Researcher: The target is an archaeal DUF1829 domain-containing protein: MVSSLFLEDVIIWLDENEIRYTPNAKFTGKSGYDHLFDFVIPKSKRQPERILQAINRPSRDEAQAAAFAWFDTRDVRPPNSRAYAILNDSERDVPPTVIDALQSYDVRSIPWSKREAVVEELTMQDLDCINTFG

The starting nanobody, numbered sequentially along its chain, is: QVQLQESGGGLVQSGGSLRLSCAASRNIGSLFYMGWYRQAPGNQRELVASILIDVPREYVDSVKGRFTISRDIAENTVYLQMNSLNPEDTAVYYCKGLALRGRRVESYWGKGTQVTVSS

Modeller: All structures and effects here come from comparing computed predictions, and none is measured.

Researcher: The binder's S30, in CDR1, rests against the target's Y33 and hydrogen-bonds to it through the backbone. Would the S30->V mutant bind less well than the starting design?

Modeller: Yes, it is predicted to bind less well. Valine touches the target's F68 instead, and both links to Y33 disappear. Its branched side chain may shift the loop. The starting design remains the incumbent.

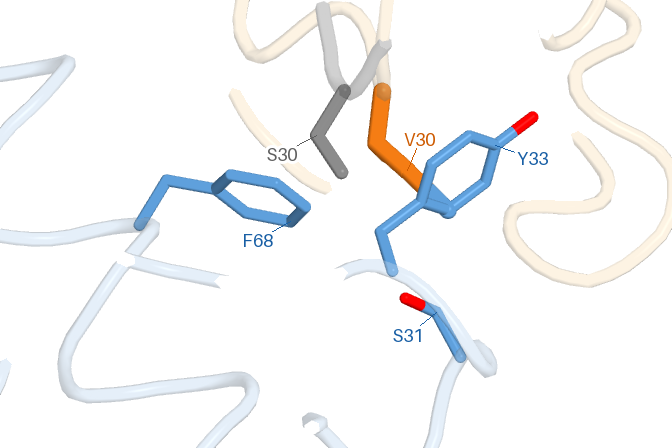
S30->V near the target's S31, Y33 and F68, with the old side chain in gray, the new in orange and target residues in blue. In every panel, a dashed line is a polar contact in that particular model; the description keeps to bonds found in a majority of the models.

Researcher: The binder's L98, in CDR3, lies against the target's D61. Is the interaction likely to be reinforced by L98->K?

Modeller: Yes, greatly, in the prediction. Lysine keeps that contact and adds a salt bridge to D61, and the pose shifts. A positive charge probably suits this acidic neighbour better than leucine does. This mutant becomes the incumbent.

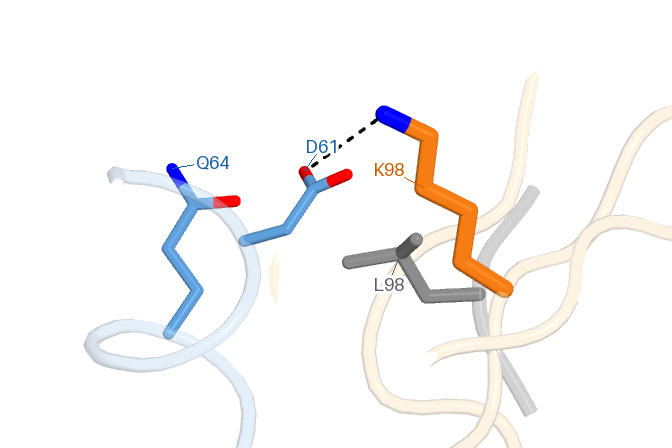
L98->K beside the target's D61 and Q64.

Researcher: In CDR2, the binder's I53 touches the target's A67, F68, F71 and Y105, and its D54 touches F71. Does I53->Y/D54->H/K98->N, which also replaces that lysine, hurt binding?

Modeller: Yes, predicted binding suffers badly. The pose moves, tyrosine reaches only the target's S31 and F68, and histidine stays on F71. Asparagine offers D61 just a hydrogen bond. Lost charge pairing and poorer packing could both contribute.

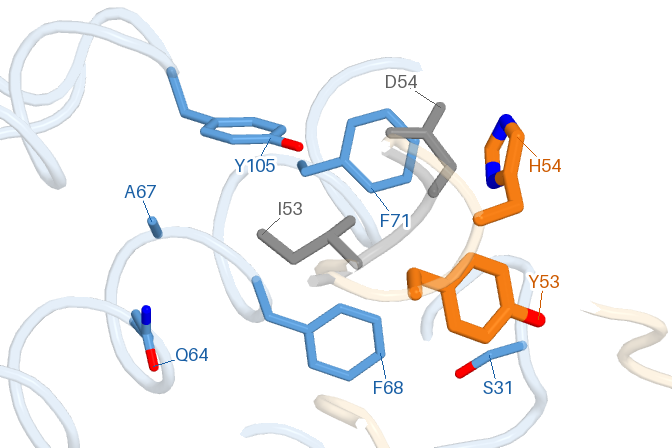
I53->Y and D54->H with the target's S31, A67, F68, F71 and Y105.

Researcher: The binder's Y33 has no stable contact, its L100 touches the target's A65, and its V105 meets D61 and E62. Does Y33->L/L100->R/V105->I bind less or more avidly than the incumbent?

Modeller: More avidly, by prediction, so all three edits carry forward. Arginine keeps the target's A65 and hydrogen-bonds to Q53, isoleucine adds A65 to valine's contacts, and leucine grazes Q64. The extra reach at binder positions 100 and 105 plausibly helps, though no edit is isolated.

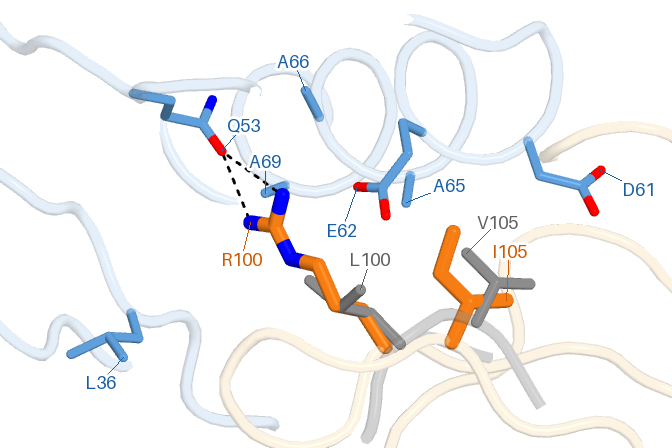
V105->I and L100->R near the target's Q53, D61, E62 and A65.

Researcher: The binder's S30 now touches the target's Y33 and F68, its F32 lies across Q64, A65 and F68, and its L33 grazes Q64. Would S30->L/F32->Q/L33->Y bind less well?

Modeller: Yes, far less well, the prediction says. Binder positions 30 and 32 keep their partners, while the tyrosine finds no lasting one. The contacts explain little, but polar glutamine may cover the target's A65 and F68 less effectively than phenylalanine.

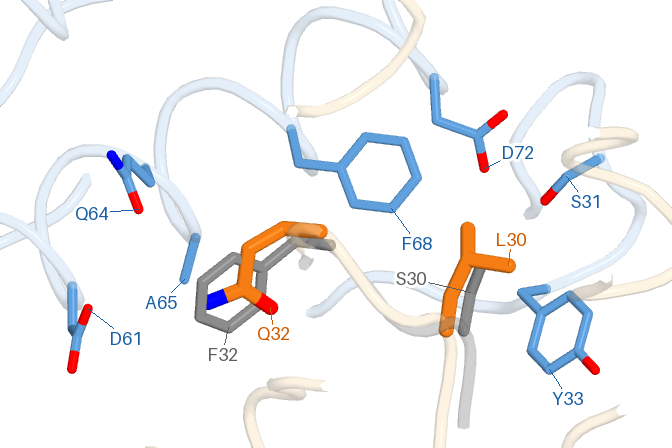
F32->Q and S30->L near the target's Y33, Q64, A65 and F68.

Researcher: The binder's I53 sits against the target's F68, F71 and Y105, its V55 brushes Y105, and its P56 has no regular partner. Is I53->F/V55->G/P56->K likely to strengthen the interaction?

Modeller: Yes, it is expected to, and this becomes the incumbent. Phenylalanine keeps all three aromatic partners and adds the target's A67, while neither glycine nor lysine holds a contact. The ring probably fills this hydrophobic patch better, though the other edits may help by reshaping the loop.

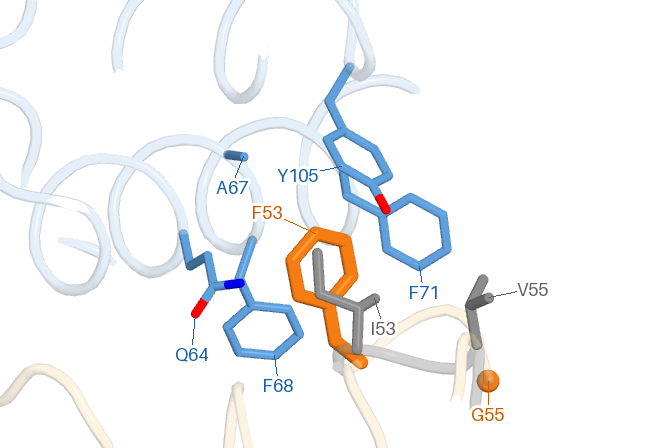
I53->F and V55->G near the target's A67, F68, F71 and Y105.

Researcher: The binder's G29 skims the target's S31 and F68, its F53 covers that patch, and its K98 pairs with D61. Does G29->T/F53->L/K98->H harm binding?

Modeller: Yes, the predicted harm is large. No reliable pose emerges, so there are no new contacts to interpret. Removing both the ring and a dependable positive charge may be too much, but the cause is uncertain.

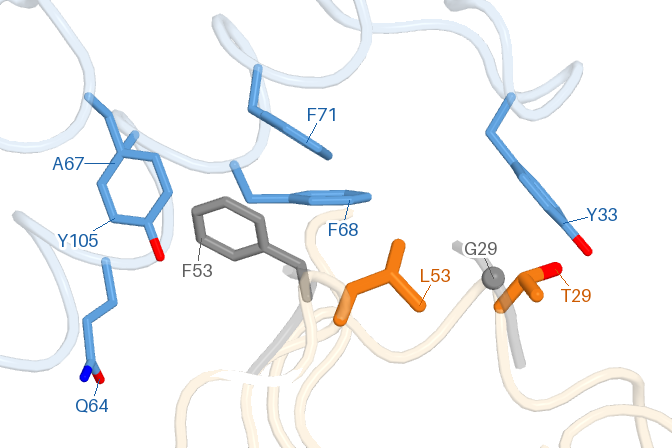
F53->L and G29->T with the target's Y33, A67, F68, F71 and Y105.

Researcher: The binder's I105 nestles against the target's D61, E62 and A65. Is binding weaker or stronger with I105->F?

Modeller: Much weaker, as modelled. Phenylalanine retains the target's D61 and A65 but loses E62, and the binder's F32 and L52 lose contacts too. The ring seems too bulky here and may push the binder off its seat.

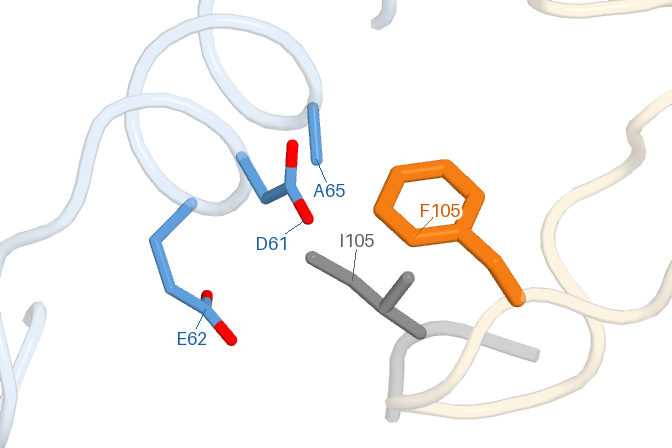
I105->F beside the target's D61, E62 and A65.

Researcher: The binder's F53 spans the target's A67, F68, F71 and Y105. Would F53->R alone bind less well than the incumbent?

Modeller: Yes, predicted binding falls sharply. Arginine keeps only the target's F68, and the binder's N27 loses its hydrogen bond to the backbone of the target's S31. A flexible, charged side chain apparently cannot replace the ring on this hydrophobic surface.

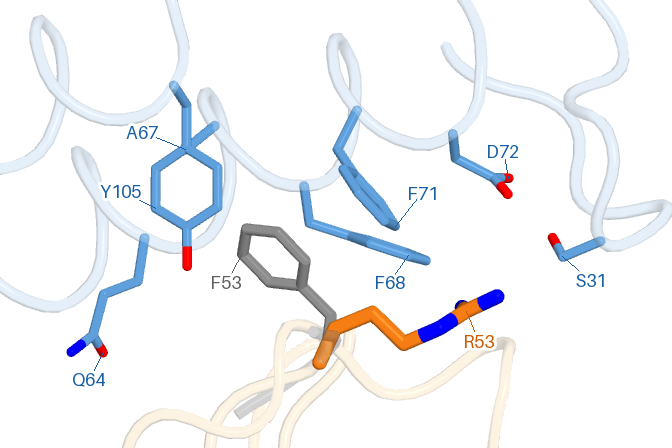
F53->R with the target's S31, A67, F68, F71 and Y105.

Researcher: The binder's G29 and L31 both brush the target's F68, G29 also skims S31, and F53 has those same four partners. Is the interaction likely to gain from G29->L/L31->I/F53->M?

Modeller: No, it is predicted to be severely undermined. The new CDR1 residues remain marginal, and methionine holds the target's F68 and F71 but misses A67 and Y105. Hydrophobicity alone may not suffice there, although the CDR1 edits could share the blame.

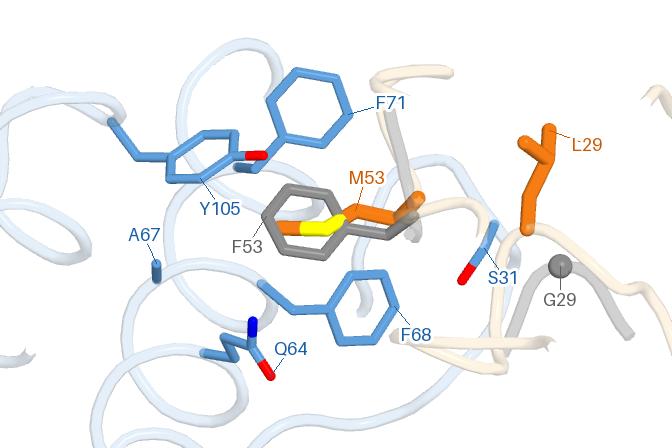
F53->M and G29->L near the target's S31, A67, F68, F71 and Y105.

Researcher: The binder's S30 leans on the target's Y33, its F53 on the aromatic patch, and its I105 on D61, E62 and A65. Does S30->I/F53->I/I105->L hurt binding?

Modeller: Yes, heavily, in the prediction. Binder position 30 keeps its partner, but position 53 loses the target's A67 and Y105, and position 105 loses A65. Thinner packing at both sites is a plausible cause.

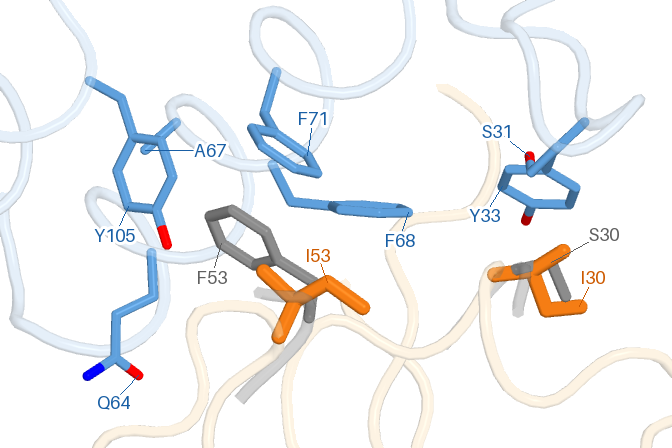
F53->I and S30->I near the target's Y33, A67, F68, F71 and Y105.

Researcher: The binder's E58, in CDR2, forms a salt bridge with the target's R60. Does E58->D bind less or more avidly?

Modeller: About equally, by prediction, so the incumbent stays. The shorter aspartate makes no persistent contact, which suggests that this salt bridge contributes little, perhaps because it is exposed to water.

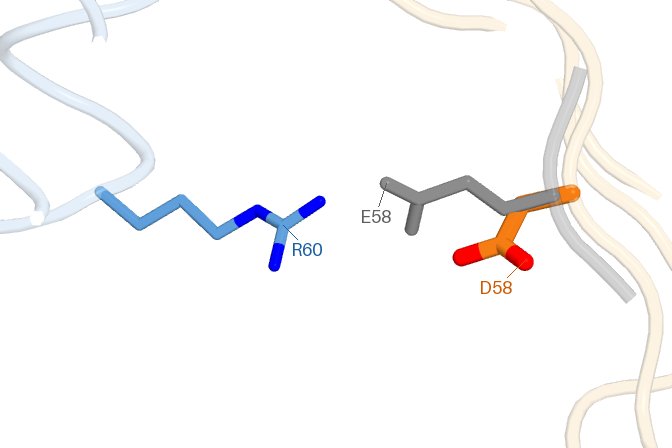
E58->D beside the target's R60.

Researcher: The binder's S30 rests on the target's Y33. Would S30->L by itself bind less well?

Modeller: No, it is expected to bind about as well, and the incumbent is kept. Leucine touches the same tyrosine and gains nothing else. This points toward F32->Q or L33->Y as the problem in the earlier mutant containing S30->L, although the incumbent has changed since then.

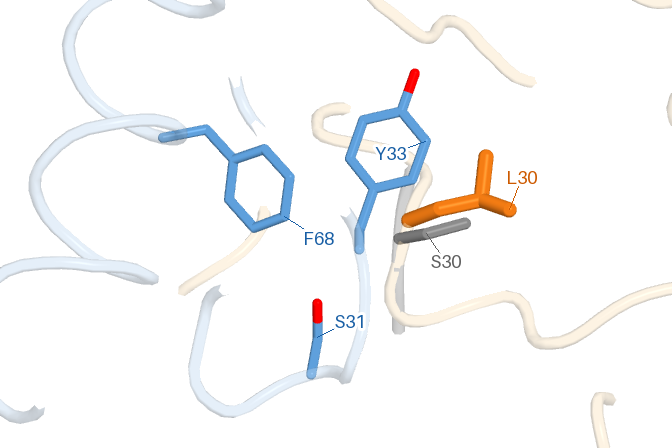
S30->L near the target's S31, Y33 and F68.

Researcher: The binder's L33 grazes the target's Q64, and its D54 touches F71 and hydrogen-bonds to Y105. Its R103, in CDR3, lies on L36, hydrogen-bonds to N24 and pairs with D38. Is L33->M/D54->F/R103->V likely to reinforce the interaction?

Modeller: No, the prediction is a steep decline. Methionine has no settled contact, phenylalanine merely rests on the target's Y105, and valine only brushes E62. The binder's R100 gains a salt bridge to the target's E62 but loses two hydrogen bonds. Stripping out these polar links probably accounts for much of the loss.

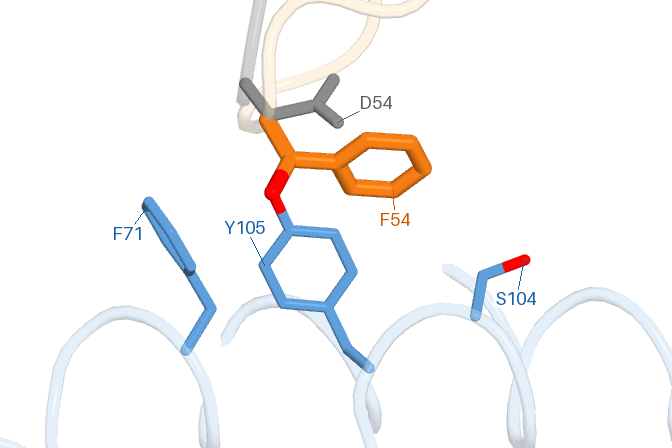
D54->F near the target's F71, S104 and Y105.

Researcher: The binder's R100 touches the target's A65 and hydrogen-bonds to Y33, Q53 and the L36 backbone. Its G102 skims L36, and its R103 engages N24, L36 and D38. Does R100->V/G102->V/R103->S impair binding?

Modeller: Yes, predicted binding is weaker. The binder's V100 keeps only the backbone hydrogen bond to the target's Y33, V102 has no stable partner, and serine just grazes the target's M1 and L36. Short side chains presumably cannot reach the polar groups that the arginines engage.

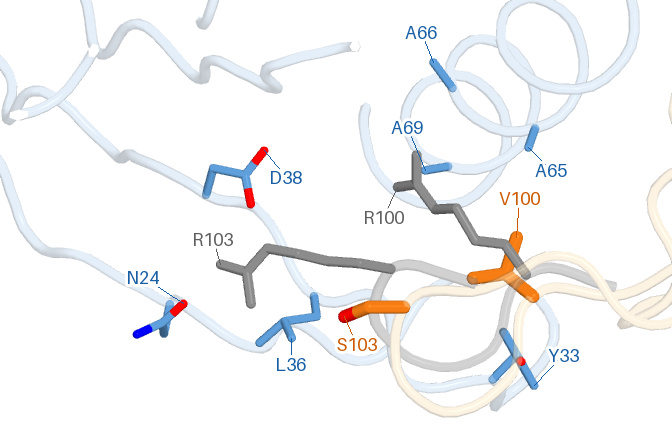
R100->V and R103->S with the target's N24, Y33, L36, D38 and A65.

Researcher: The binder's N27 hydrogen-bonds to the backbone of the target's S31, its F32 covers Q64, A65 and F68, and its F53 fills the aromatic patch. Is N27->Q/F32->Q/F53->Y a less or more avid binder?

Modeller: Far less avid, as computed. The binder's Q27 loses the hydrogen bond and its Q32 loses the target's Q64, while tyrosine keeps all of phenylalanine's partners. Both mutants with F32->Q fare badly, but so do both with tyrosine at binder position 53, so neither edit can be singled out.

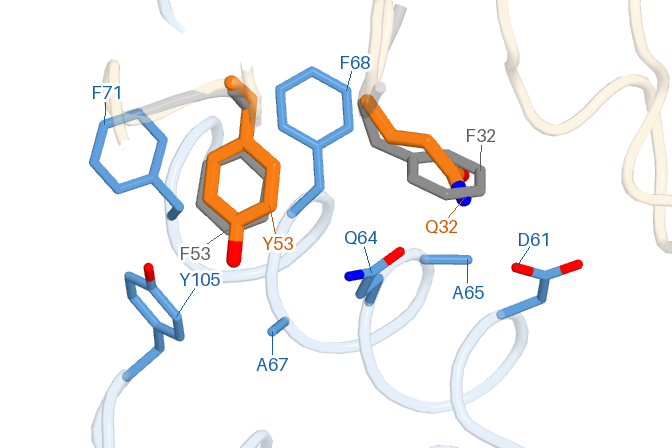
F53->Y and F32->Q near the target's Q64, A65, A67, F68, F71 and Y105.

Researcher: The binder's F32 meets the target's Q64, A65 and F68, its A99 brushes Y33, and its I105 contacts D61, E62 and A65. Would F32->I/A99->S/I105->S bind less well than the incumbent?

Modeller: Yes, it is predicted to bind less well. The binder's I32 and S99 keep the old partners, but its S105 only skims the target's D61 and A65. New hydrogen bonds to the target's Q64 and H35 apparently fail to make up for the reduced packing.

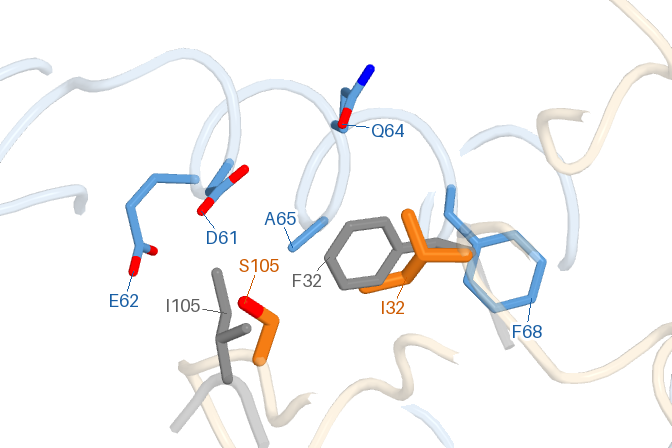
F32->I and I105->S near the target's D61, E62, Q64, A65 and F68.

Researcher: Which design comes out best overall?

Modeller: The incumbent carrying Y33->L/I53->F/V55->G/P56->K/L98->K/L100->R/V105->I. It has a confidently modelled interface and is predicted to bind far better than the start: QVQLQESGGGLVQSGGSLRLSCAASRNIGSLFLMGWYRQAPGNQRELVASILFDGKREYVDSVKGRFTISRDIAENTVYLQMNSLNPEDTAVYYCKGKARRGRRIESYWGKGTQVTVSS

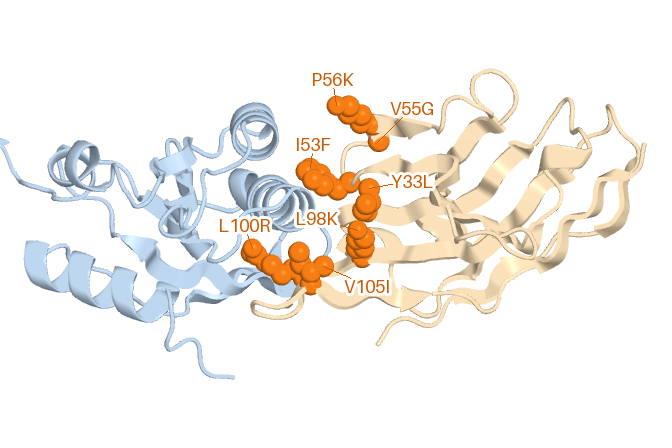
The final complex, with the target in pale blue, the binder in pale orange and side chains that differ from the start as orange spheres.

Researcher: What does this target want from a binder?

Modeller: The predictions favor close packing along the target's helical face, supported by positive charges. The clearest single gain is lysine at binder position 98, paired with the target's D61. They also favor phenylalanine at binder position 53, against the target's A67, F68, F71 and Y105, and isoleucine at binder position 105, against D61, E62 and A65.

Evidence from combined edits supports keeping the binder's F32 over the target's Q64, A65 and F68, and its D54 beside the target's Y105. It likewise supports arginines at binder positions 100 and 103, reaching the target's Q53 and D38 respectively. The binder's salt bridge to the target's R60 looks dispensable, and binder position 30 tolerates leucine.

The predictions argue against arginine at binder position 53, a bulky ring at 105 and, in the starting design, valine at 30. Less certainly, they disfavor aliphatic side chains or tyrosine in place of the binder's F53, glutamine at its position 32, and shortening its CDR3 arginines.